The target is a ricin B lectin from Variovorax, and the sequence used here may represent a single domain of the protein.

Target sequence: MSTLQKDVSPAAPRMDPLDLGPYVIRHLAGSHYVLDVFQNNAAAGTKVIGYSRNSPNTSNQQWMFVAAGAENPGWWYLQTKMSSNLVVTLEPYTPIEPNLPLEPRPLFMMPKDPKQTEYQLWCLQSTEKLGYWYIQNKAHSSNSQTPMVIQLSGTQSAAPAMAGPISFIEFEKQAWGFVPMLPLG

Its binding site consists largely of loops, with contributions from strands and a helix. Against it lies a helical minibinder of 65 residues.

Starting binder: SRIERLFERLRRIARRARRSERGKRKAMREIRQILKKEARNGGGDDEFLRELQQIFVRILRKLRQ

In silico complex, binder last:
Amino acid sequence: MSTLQKDVSPAAPRMDPLDLGPYVIRHLAGSHYVLDVFQNNAAAGTKVIGYSRNSPNTSNQQWMFVAAGAENPGWWYLQTKMSSNLVVTLEPYTPIEPNLPLEPRPLFMMPKDPKQTEYQLWCLQSTEKLGYWYIQNKAHSSNSQTPMVIQLSGTQSAAPAMAGPISFIEFEKQAWGFVPMLPLG
Amino acid sequence: SRIERLFERLRRIARRARRSERGKRKAMREIRQILKKEARNGGGDDEFLRELQQIFVRILRKLRQ
Repeated sequence: MSTLQKDVSPAAPRMDPLDLGPYVIRHLAGSHYVLDVFQNNAAAGTKVIGYSRNSPNTSNQQWMFVAAGAENPGWWYLQTKMSSNLVVTLEPYTPIEPNLPLEPRPLFMMPKDPKQTEYQLWCLQSTEKLGYWYIQNKAHSSNSQTPMVIQLSGTQSAAPAMAGPISFIEFEKQAWGFVPMLPLG
Repeated sequence: SRIERLFERLRRIARRARRSERGKRKAMREIRQILKKEARNGGGDDEFLRELQQIFVRILRKLRQ
């Protein structure tokens, strides 16, 4: 299930991750909020939030897609310019089929972990709105499982970013735009 | 049943959608609008909402296949 759109995806296997231009990841419902690593903190375990875009730009709001490689084609790590060794990680969970919806679960910046790779891999899926995408986690995303997608937990500043079950009701809280950054000196 | 008929209606929308990204977006919008209307008509019943969400997931998979 690899459906990353060509126009938003970094060319994963043929690109050095350090060569990719960063993106600001803008929320649809809170259109001035962007994905942000809390307090510009480079420590493992730091939460991801929605926050106003800083001026001037800061590295904790500048995101890069890094291809997972040939074993996971069409899936990407999501990392910031702050650190190349920390990636957006969905807190692991045991799926419950099929009648119990999962609650949203928090996102943390964690080192890559080969035993939990699927919780650290993301792809983009089309939404009904041009230029906006779901950011879908790989863990438990096949067959009859409900996909988990990045959302904000609320509309206030510093609202925690989480992954929650894809929802026709929560569409605007689960949709994200990708704004390319110009190189900075 | 009502749920089965709704699923079949939405499945036809997904099957008739053009394969372009524009066509898929149009189908998604129509599907979501129908599901939101059904949710309002269901009066907030949690079990019914869960059934509608499951339909949404199944239809999105078909649209993306």

At the outset, the binder's second helix runs along target residues S126 to L130, and its third reaches Q125 and the loop from N143 to P147. Side chains from both helices gather around the target's F168. All structures and binding outcomes here are computed predictions, with no experimental measurements behind them. Each candidate is made from, and compared with, the baseline, meaning the best design so far.

## Candidate 1: positions 35 and 64

The binder changes from L to D at position 35, in helix 2, and from R to E at position 64, in helix 3. L35 rests against target F168, while R64 hydrogen-bonds to target Q125 and the backbone of S126. With these replacements, the binder is expected to bind far less tightly.

No reliable pose emerges. A carboxylate may be a poor neighbour for an aromatic ring, and glutamate lacks arginine's hydrogen-bond donors, but the effects cannot be separated. The baseline stands.

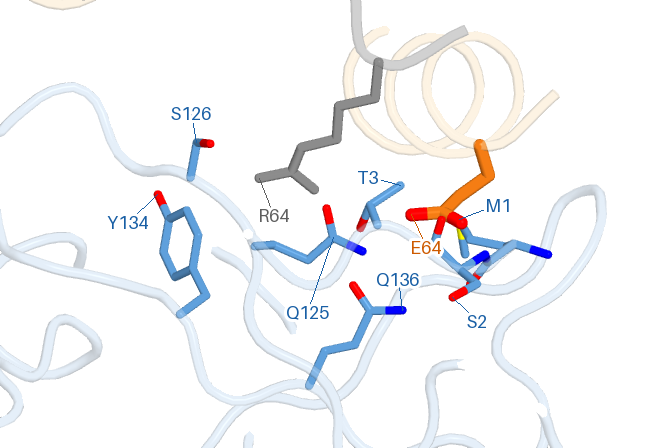
R to E at position 64, laid onto the earlier pose, with the old side chain gray, the new one orange and target residues, including Q125 and S126, blue. The close-ups each come from a single predicted structure, whose polar contacts are dashed; only those that persist from model to model count as bonds in the text.

## Candidate 2: positions 32 and 64

R to L at position 32, in helix 2, accompanies R to E at position 64. R32 forms a salt bridge with target E128 and lies against F168 and F171; R64 bonds to Q125 and S126. The pair appears to impair predicted binding and is not kept.

The binder shifts. L32 touches target T127, E128 and F168, while binder K36 takes over the salt bridge. E64 bonds only to Q125. Losing the contacts with F171 and the S126 backbone may each contribute.

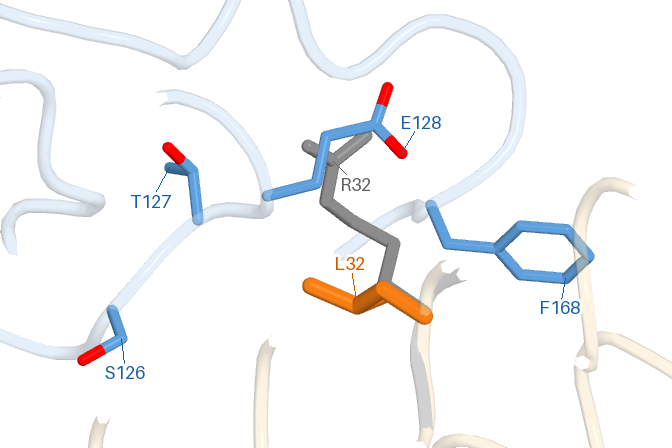
R to L at position 32 near target T127, E128 and F168, with the old binder laid onto the new pose.

## Candidate 3: positions 35 and 61

This candidate combines L to Q at position 35, beside target F168, with R to E at position 61. From helix 3, R61 hydrogen-bonds to the target backbone at N143 and Q145 and touches S144. The modelled complex holds together far less tightly than the baseline, which is retained.

The binder cannot be placed with confidence. Glutamate cannot normally donate hydrogen bonds to backbone carbonyls, and glutamine brings polarity to a nonpolar contact, so either could be responsible.

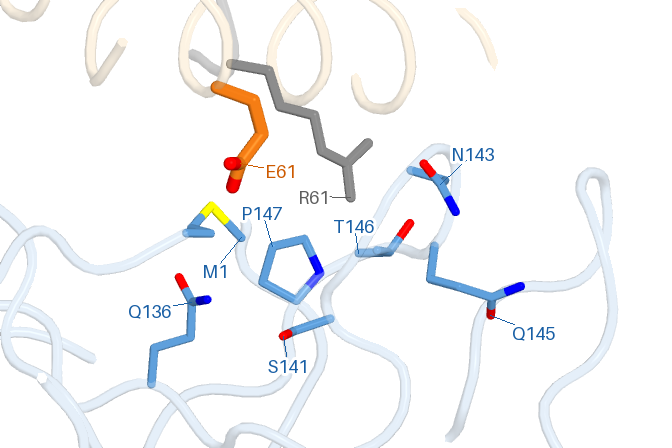
R to E at position 61, laid onto the earlier pose near target N143, Q145 and P147.

## Candidate 4: positions 54 and 64

Both replacements fall in helix 3: Q to S at position 54 and R to Y at position 64. Q54 has no lasting contact with the target, whereas R64 engages Q125 and S126. With this pair, much weaker binding is expected, and the baseline is unchanged.

S54 also stays out of contact. Y64 leans on target S126 without arginine's hydrogen bonds, and binder M28 loses target T127. Position 64 is the likelier cause, although serine may also destabilize the helix.

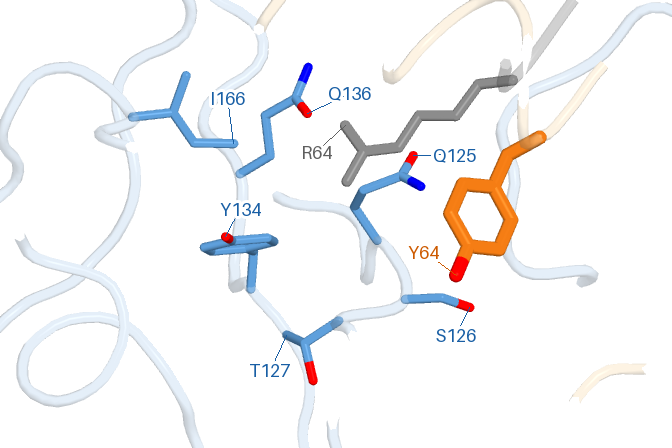
R to Y at position 64, with target Q125, S126, Y134 and I166.

## Candidate 5: position 35

The sole replacement is L to K at position 35, where leucine meets target F168. In the prediction, it appears to impair binding severely, and it is set aside.

There is no dependable pose to inspect, but this time the loss belongs to one position. Burying a charged amine beside the phenyl ring probably costs hydration that nothing in this patch repays.

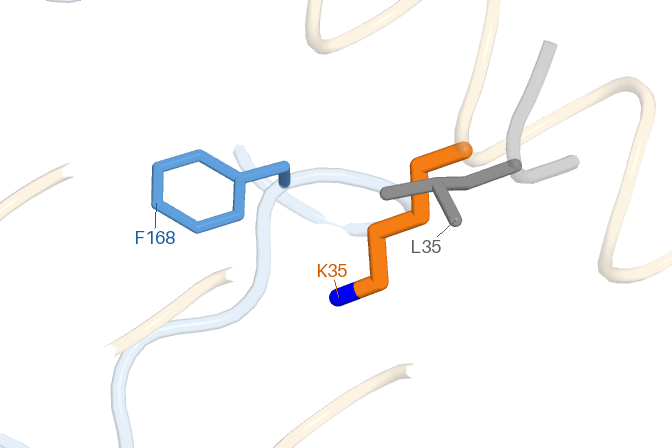
L to K at position 35, beside target F168.

## Candidate 6: positions 35 and 52

L to W at position 35 and L to F at position 52 enlarge leucines that approach target F168 from helices 2 and 3, respectively. The resulting complex is predicted to be far weaker than the baseline, so both leucines stay.

No convincing arrangement is found. The new residues are hydrophobic, which suggests that shape matters too: their rings may crowd the space that F168 occupies.

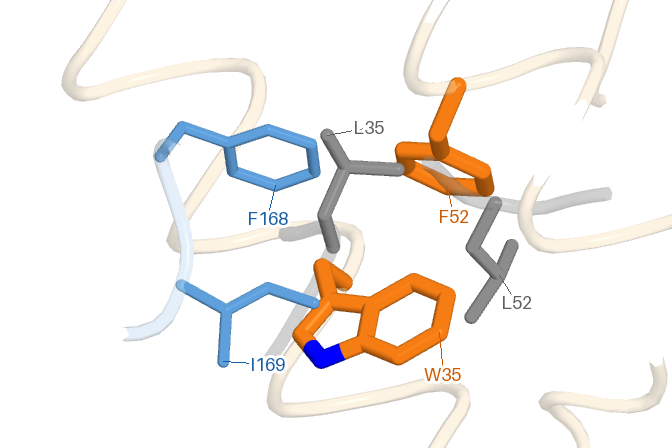
L to W at position 35 and L to F at position 52, with target F168 and I169.

## Candidate 7: positions 35 and 49

Here L to F at position 35 comes with L to N at position 49, in helix 3. L35 contacts target F168, while L49 only grazes I169. With these changes, the binder is expected to bind much less tightly, and neither is adopted.

The new contacts are uncertain. Crowding around F168 is again plausible, but asparagine's polarity and low helix propensity could share the blame.

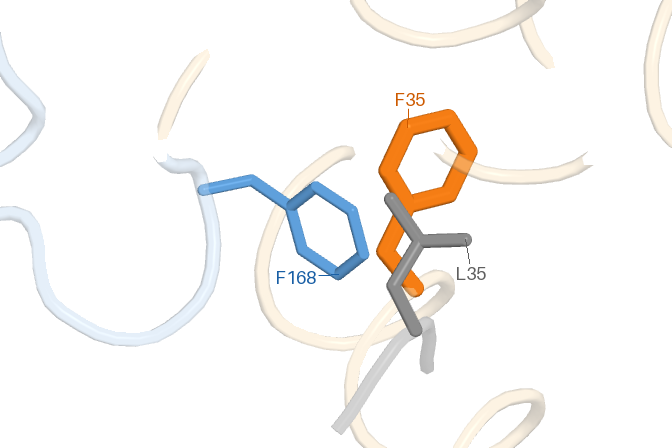
L to F at position 35, next to target F168.

## Candidate 8: position 64

R to I at position 64 replaces the arginine that hydrogen-bonds to target Q125 and the S126 backbone. This appears to weaken computed binding, so the baseline remains.

I64 still touches Q125, but its side chain cannot form hydrogen bonds. It seems to surrender polar interactions without reaching enough new surface to compensate.

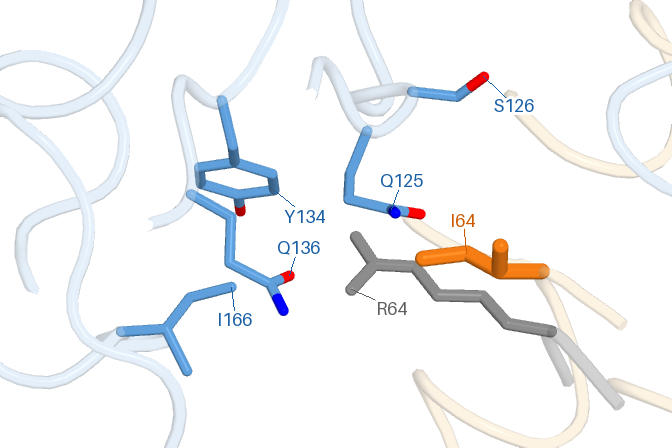
R to I at position 64, with target Q125, S126 and Y134.

## Candidate 9: positions 28 and 39

Helix 2 receives M to R at position 28 and A to E at position 39. M28 lies along target S126, T127 and E128, and A39 sits against F168. This complex is predicted to be much less tight than the baseline and is dropped.

Although arginine might in principle pair with target E128, no trustworthy pose supports that idea. Either new charge could disrupt close packing, particularly where only a methyl group faced F168.

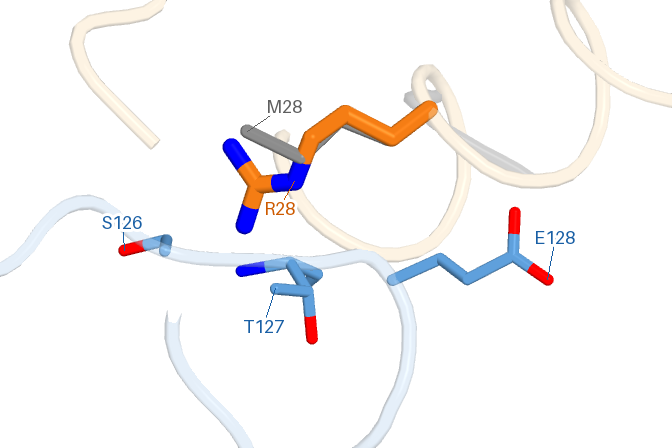
M to R at position 28, laid onto the earlier pose beside target S126, T127 and E128.

## Candidate 10: position 53

Q to N at position 53 shortens a helix 3 side chain by one methylene. Q53 lies against target S167 and F168, hydrogen-bonding to S167 and the F168 backbone. With asparagine, the binder is expected to bind more tightly, and this becomes the baseline.

N53 preserves the packing and bonds to the target backbone at I166 and F168. Binder R50 also gains contact with target P101. The shorter amide may fit this stretch of backbone more comfortably.

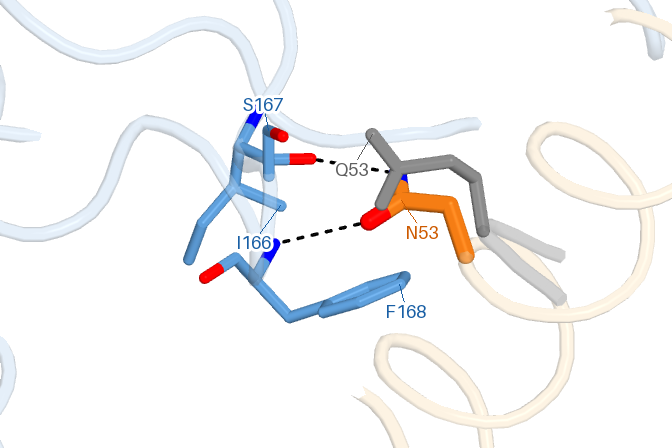
Q to N at position 53, with target I166, S167 and F168.

## Candidate 11: position 57

V to G at position 57 removes a helix 3 side chain that brushes target Q145, T146, P147 and I166. The replacement appears to impair modelled binding and is not carried forward.

G57 has only faint contact with P147 and I166. Some contacts form elsewhere, but binder N53 and R61 lose their backbone bonds to target I166 and Q145, respectively. Glycine may loosen the helix that positions them.

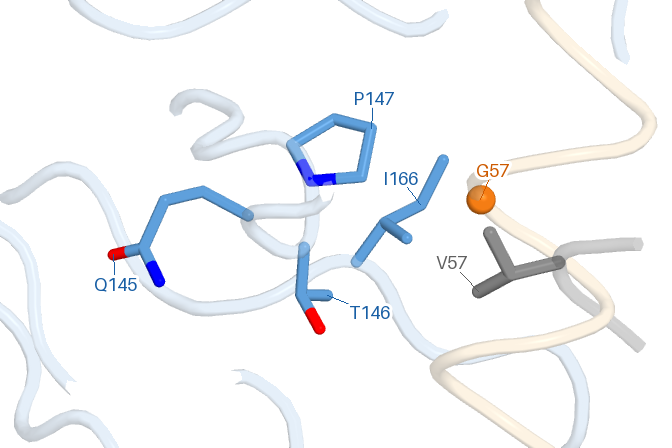
V to G at position 57, with target Q145, T146, P147 and I166.

## Candidate 12: positions 52 and 64

L to Y at position 52 is paired with R to Q at position 64. In this baseline, L52 touches target F168, and R64 lies against and hydrogen-bonds to Q125. The predicted complex is less tight than the baseline, which stays in place.

Y52 still meets F168, while Q64 merely skims Q125 and S126. The diminished contact at position 64 may explain the decline, despite a hydrogen bond regained between binder E21 and target S126, but tyrosine could also contribute.

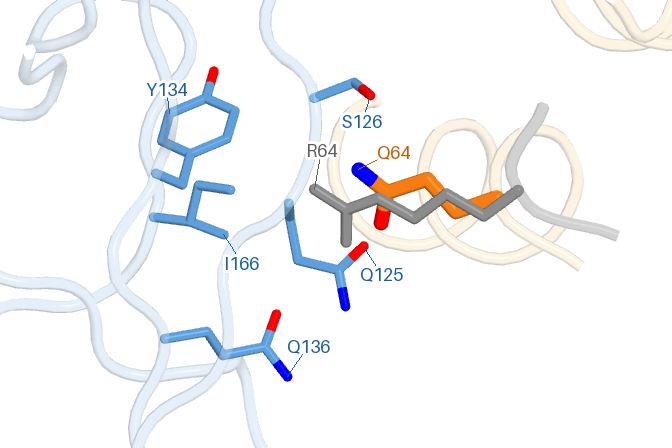
R to Q at position 64, with target Q125, S126 and Y134.

## Candidate 13: positions 35 and 39

L to F at position 35 and A to T at position 39 alter successive turns of helix 2, both facing target F168. With them, the binder is expected to bind far more weakly, and both are discarded.

No pose is well supported. Each replacement adds bulk, so either or both may obstruct the target's ring.

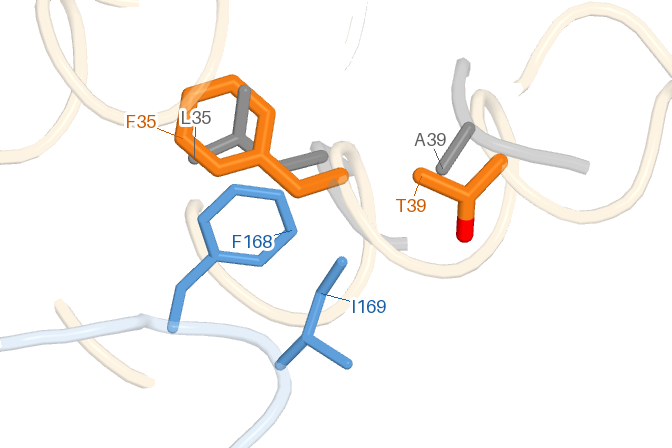
A to T at position 39 and L to F at position 35, with target F168 and I169.

## Candidate 14: positions 48 and 53

Helix 3 takes F to I at position 48 and N to E at position 53. F48 makes no persistent target contact; N53 bonds to the backbone of I166 and F168. The pair appears to leave predicted binding about the same, and the baseline is kept.

I48 remains uninvolved. E53 bonds to target S167 and the F168 backbone, much as glutamine did, while binder E21 and L60 gain contacts with S126 and I166, respectively. The bond to the I166 backbone thus seems dispensable when other contacts adjust.

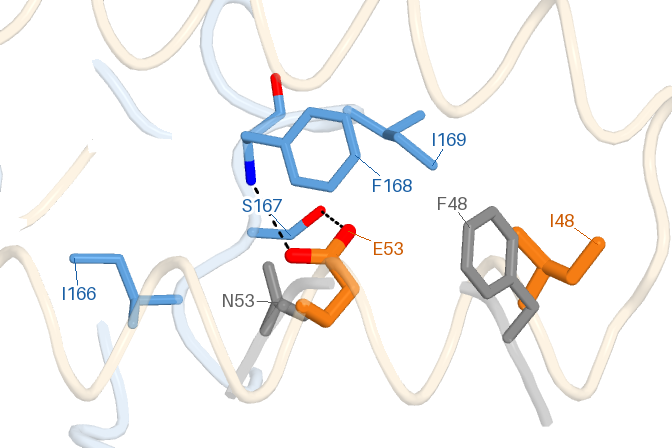
N to E at position 53 and F to I at position 48, with target I166 through I169.

## Candidate 15: positions 35 and 56

L to F at position 35 and F to L at position 56 exchange side chains between the helices. Both original residues touch target F168, and F56 also meets S167. The computed complex is far weaker than the baseline, so the exchange is rejected.

The binder's placement is unresolved. Since overall composition is unchanged, the location of bulk around F168 probably matters.

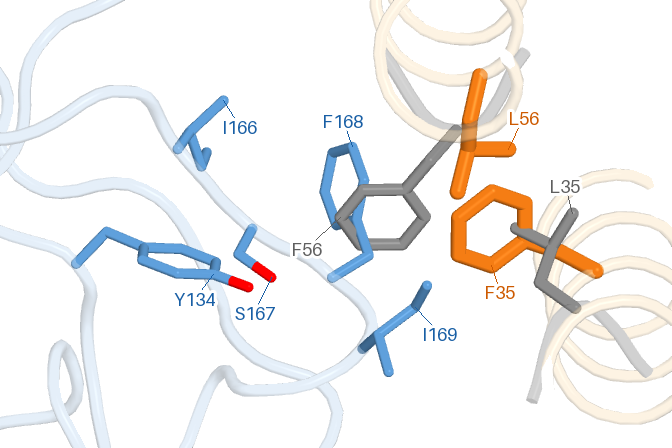
F to L at position 56 and L to F at position 35, with target I166, S167 and F168.

## Candidate 16: position 49

L to V at position 49 trims a side chain that rests on target I169. With valine, the binder is expected to bind about as tightly, and the baseline keeps leucine.

V49 touches target F168 and I169, and binder R64 recovers its bond to the S126 backbone. This position seems to tolerate a smaller hydrophobic residue.

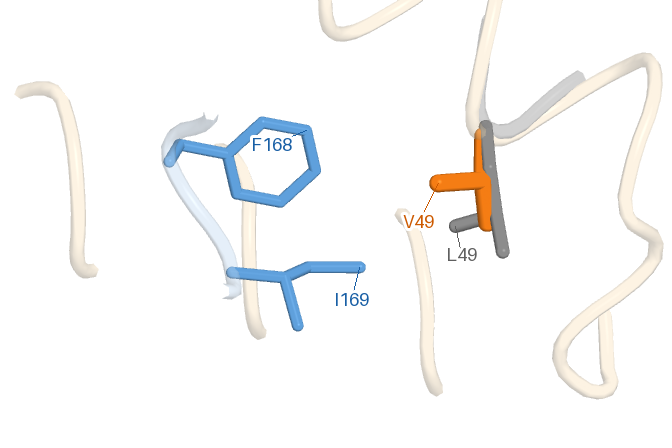
L to V at position 49, with target F168 and I169.

## Candidate 17: positions 36 and 64

K to L at position 36, in helix 2, joins R to W at position 64. K36 lies against target F168, and R64 touches and hydrogen-bonds to Q125. Together they appear to improve predicted binding, and both enter the baseline.

L36 covers target F168 and I169. W64 spreads across Q125, Y134, P147 and I166 and hydrogen-bonds to the S126 backbone. Binder L60 gains contact with target Y134 and I166, and R61 with P147. Leucine plausibly extends the nonpolar patch, while the indole offers both a broad surface and a hydrogen-bond donor. Neither is tested alone, so the credit cannot be divided.

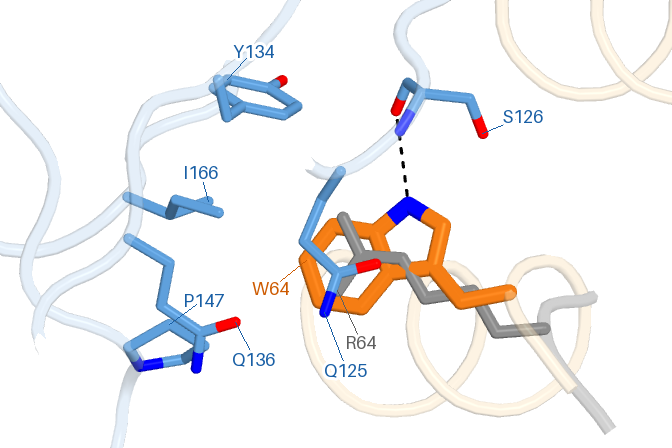
R to W at position 64, with target Q125, S126, Y134, P147 and I166.

## Candidate 18: position 52

L to Y at position 52 now occurs by itself, replacing a leucine that contacts target F168. The complex is predicted to be far less tight than the baseline, and leucine is retained.

The binder moves, leaving Y52 only glancing contact with target I169. Binder R32 loses packing against E128 and F168, along with its bond to the F168 backbone, and engages I169 instead. The larger, more polar ring probably fits poorly, although it did maintain contact with F168 in candidate 12.

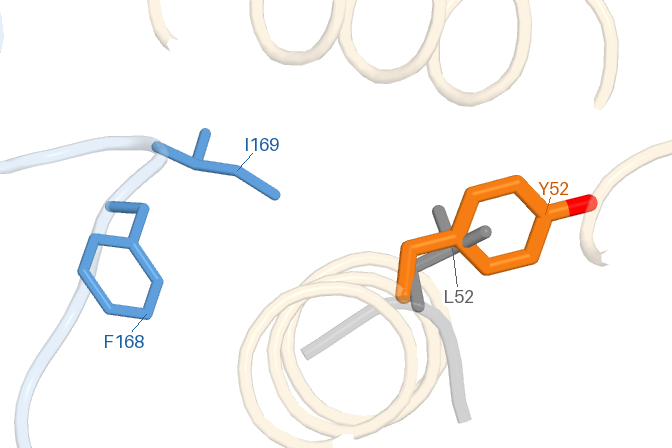
L to Y at position 52, with target F168 and I169.

## The design and its interface

The best design overall is candidate 17, carrying K to L at position 36, Q to N at position 53 and R to W at position 64. Its interface is confidently modelled, and it is predicted to bind far better than the starting design.

Final binder: SRIERLFERLRRIARRARRSERGKRKAMREIRQILLKEARNGGGDDEFLRELNQIFVRILRKLWQ

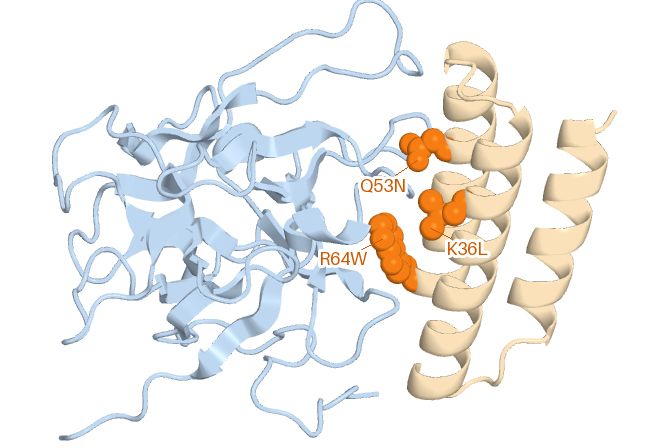
The whole final complex, with the target pale blue, the binder pale orange and side chains that differ from the start as orange spheres.

The predictions favor a closely fitted nonpolar enclosure for target F168, built from binder L35, L36, A39, L52 and F56. Single replacements argue against lysine at position 35 and tyrosine at 52. Every paired change involving position 35 also fares much worse, suggesting that polarity and added bulk are best avoided there. Position 49 accepts leucine or valine.

Around this centre, the favored binder keeps M28 along target S126 to E128, R32 paired with E128, and R61 bonded to the loop backbone near Q145, though these are varied only in combination. Position 53 suits a polar side chain that reaches the target backbone, with asparagine preferred to glutamine, and position 57 does better with valine than glycine. At position 64, the predictions discourage giving up hydrogen bonds for little packing in return. They favor tryptophan, in company with leucine at 36, bonding to the target's S126 backbone while covering Y134, P147 and I166.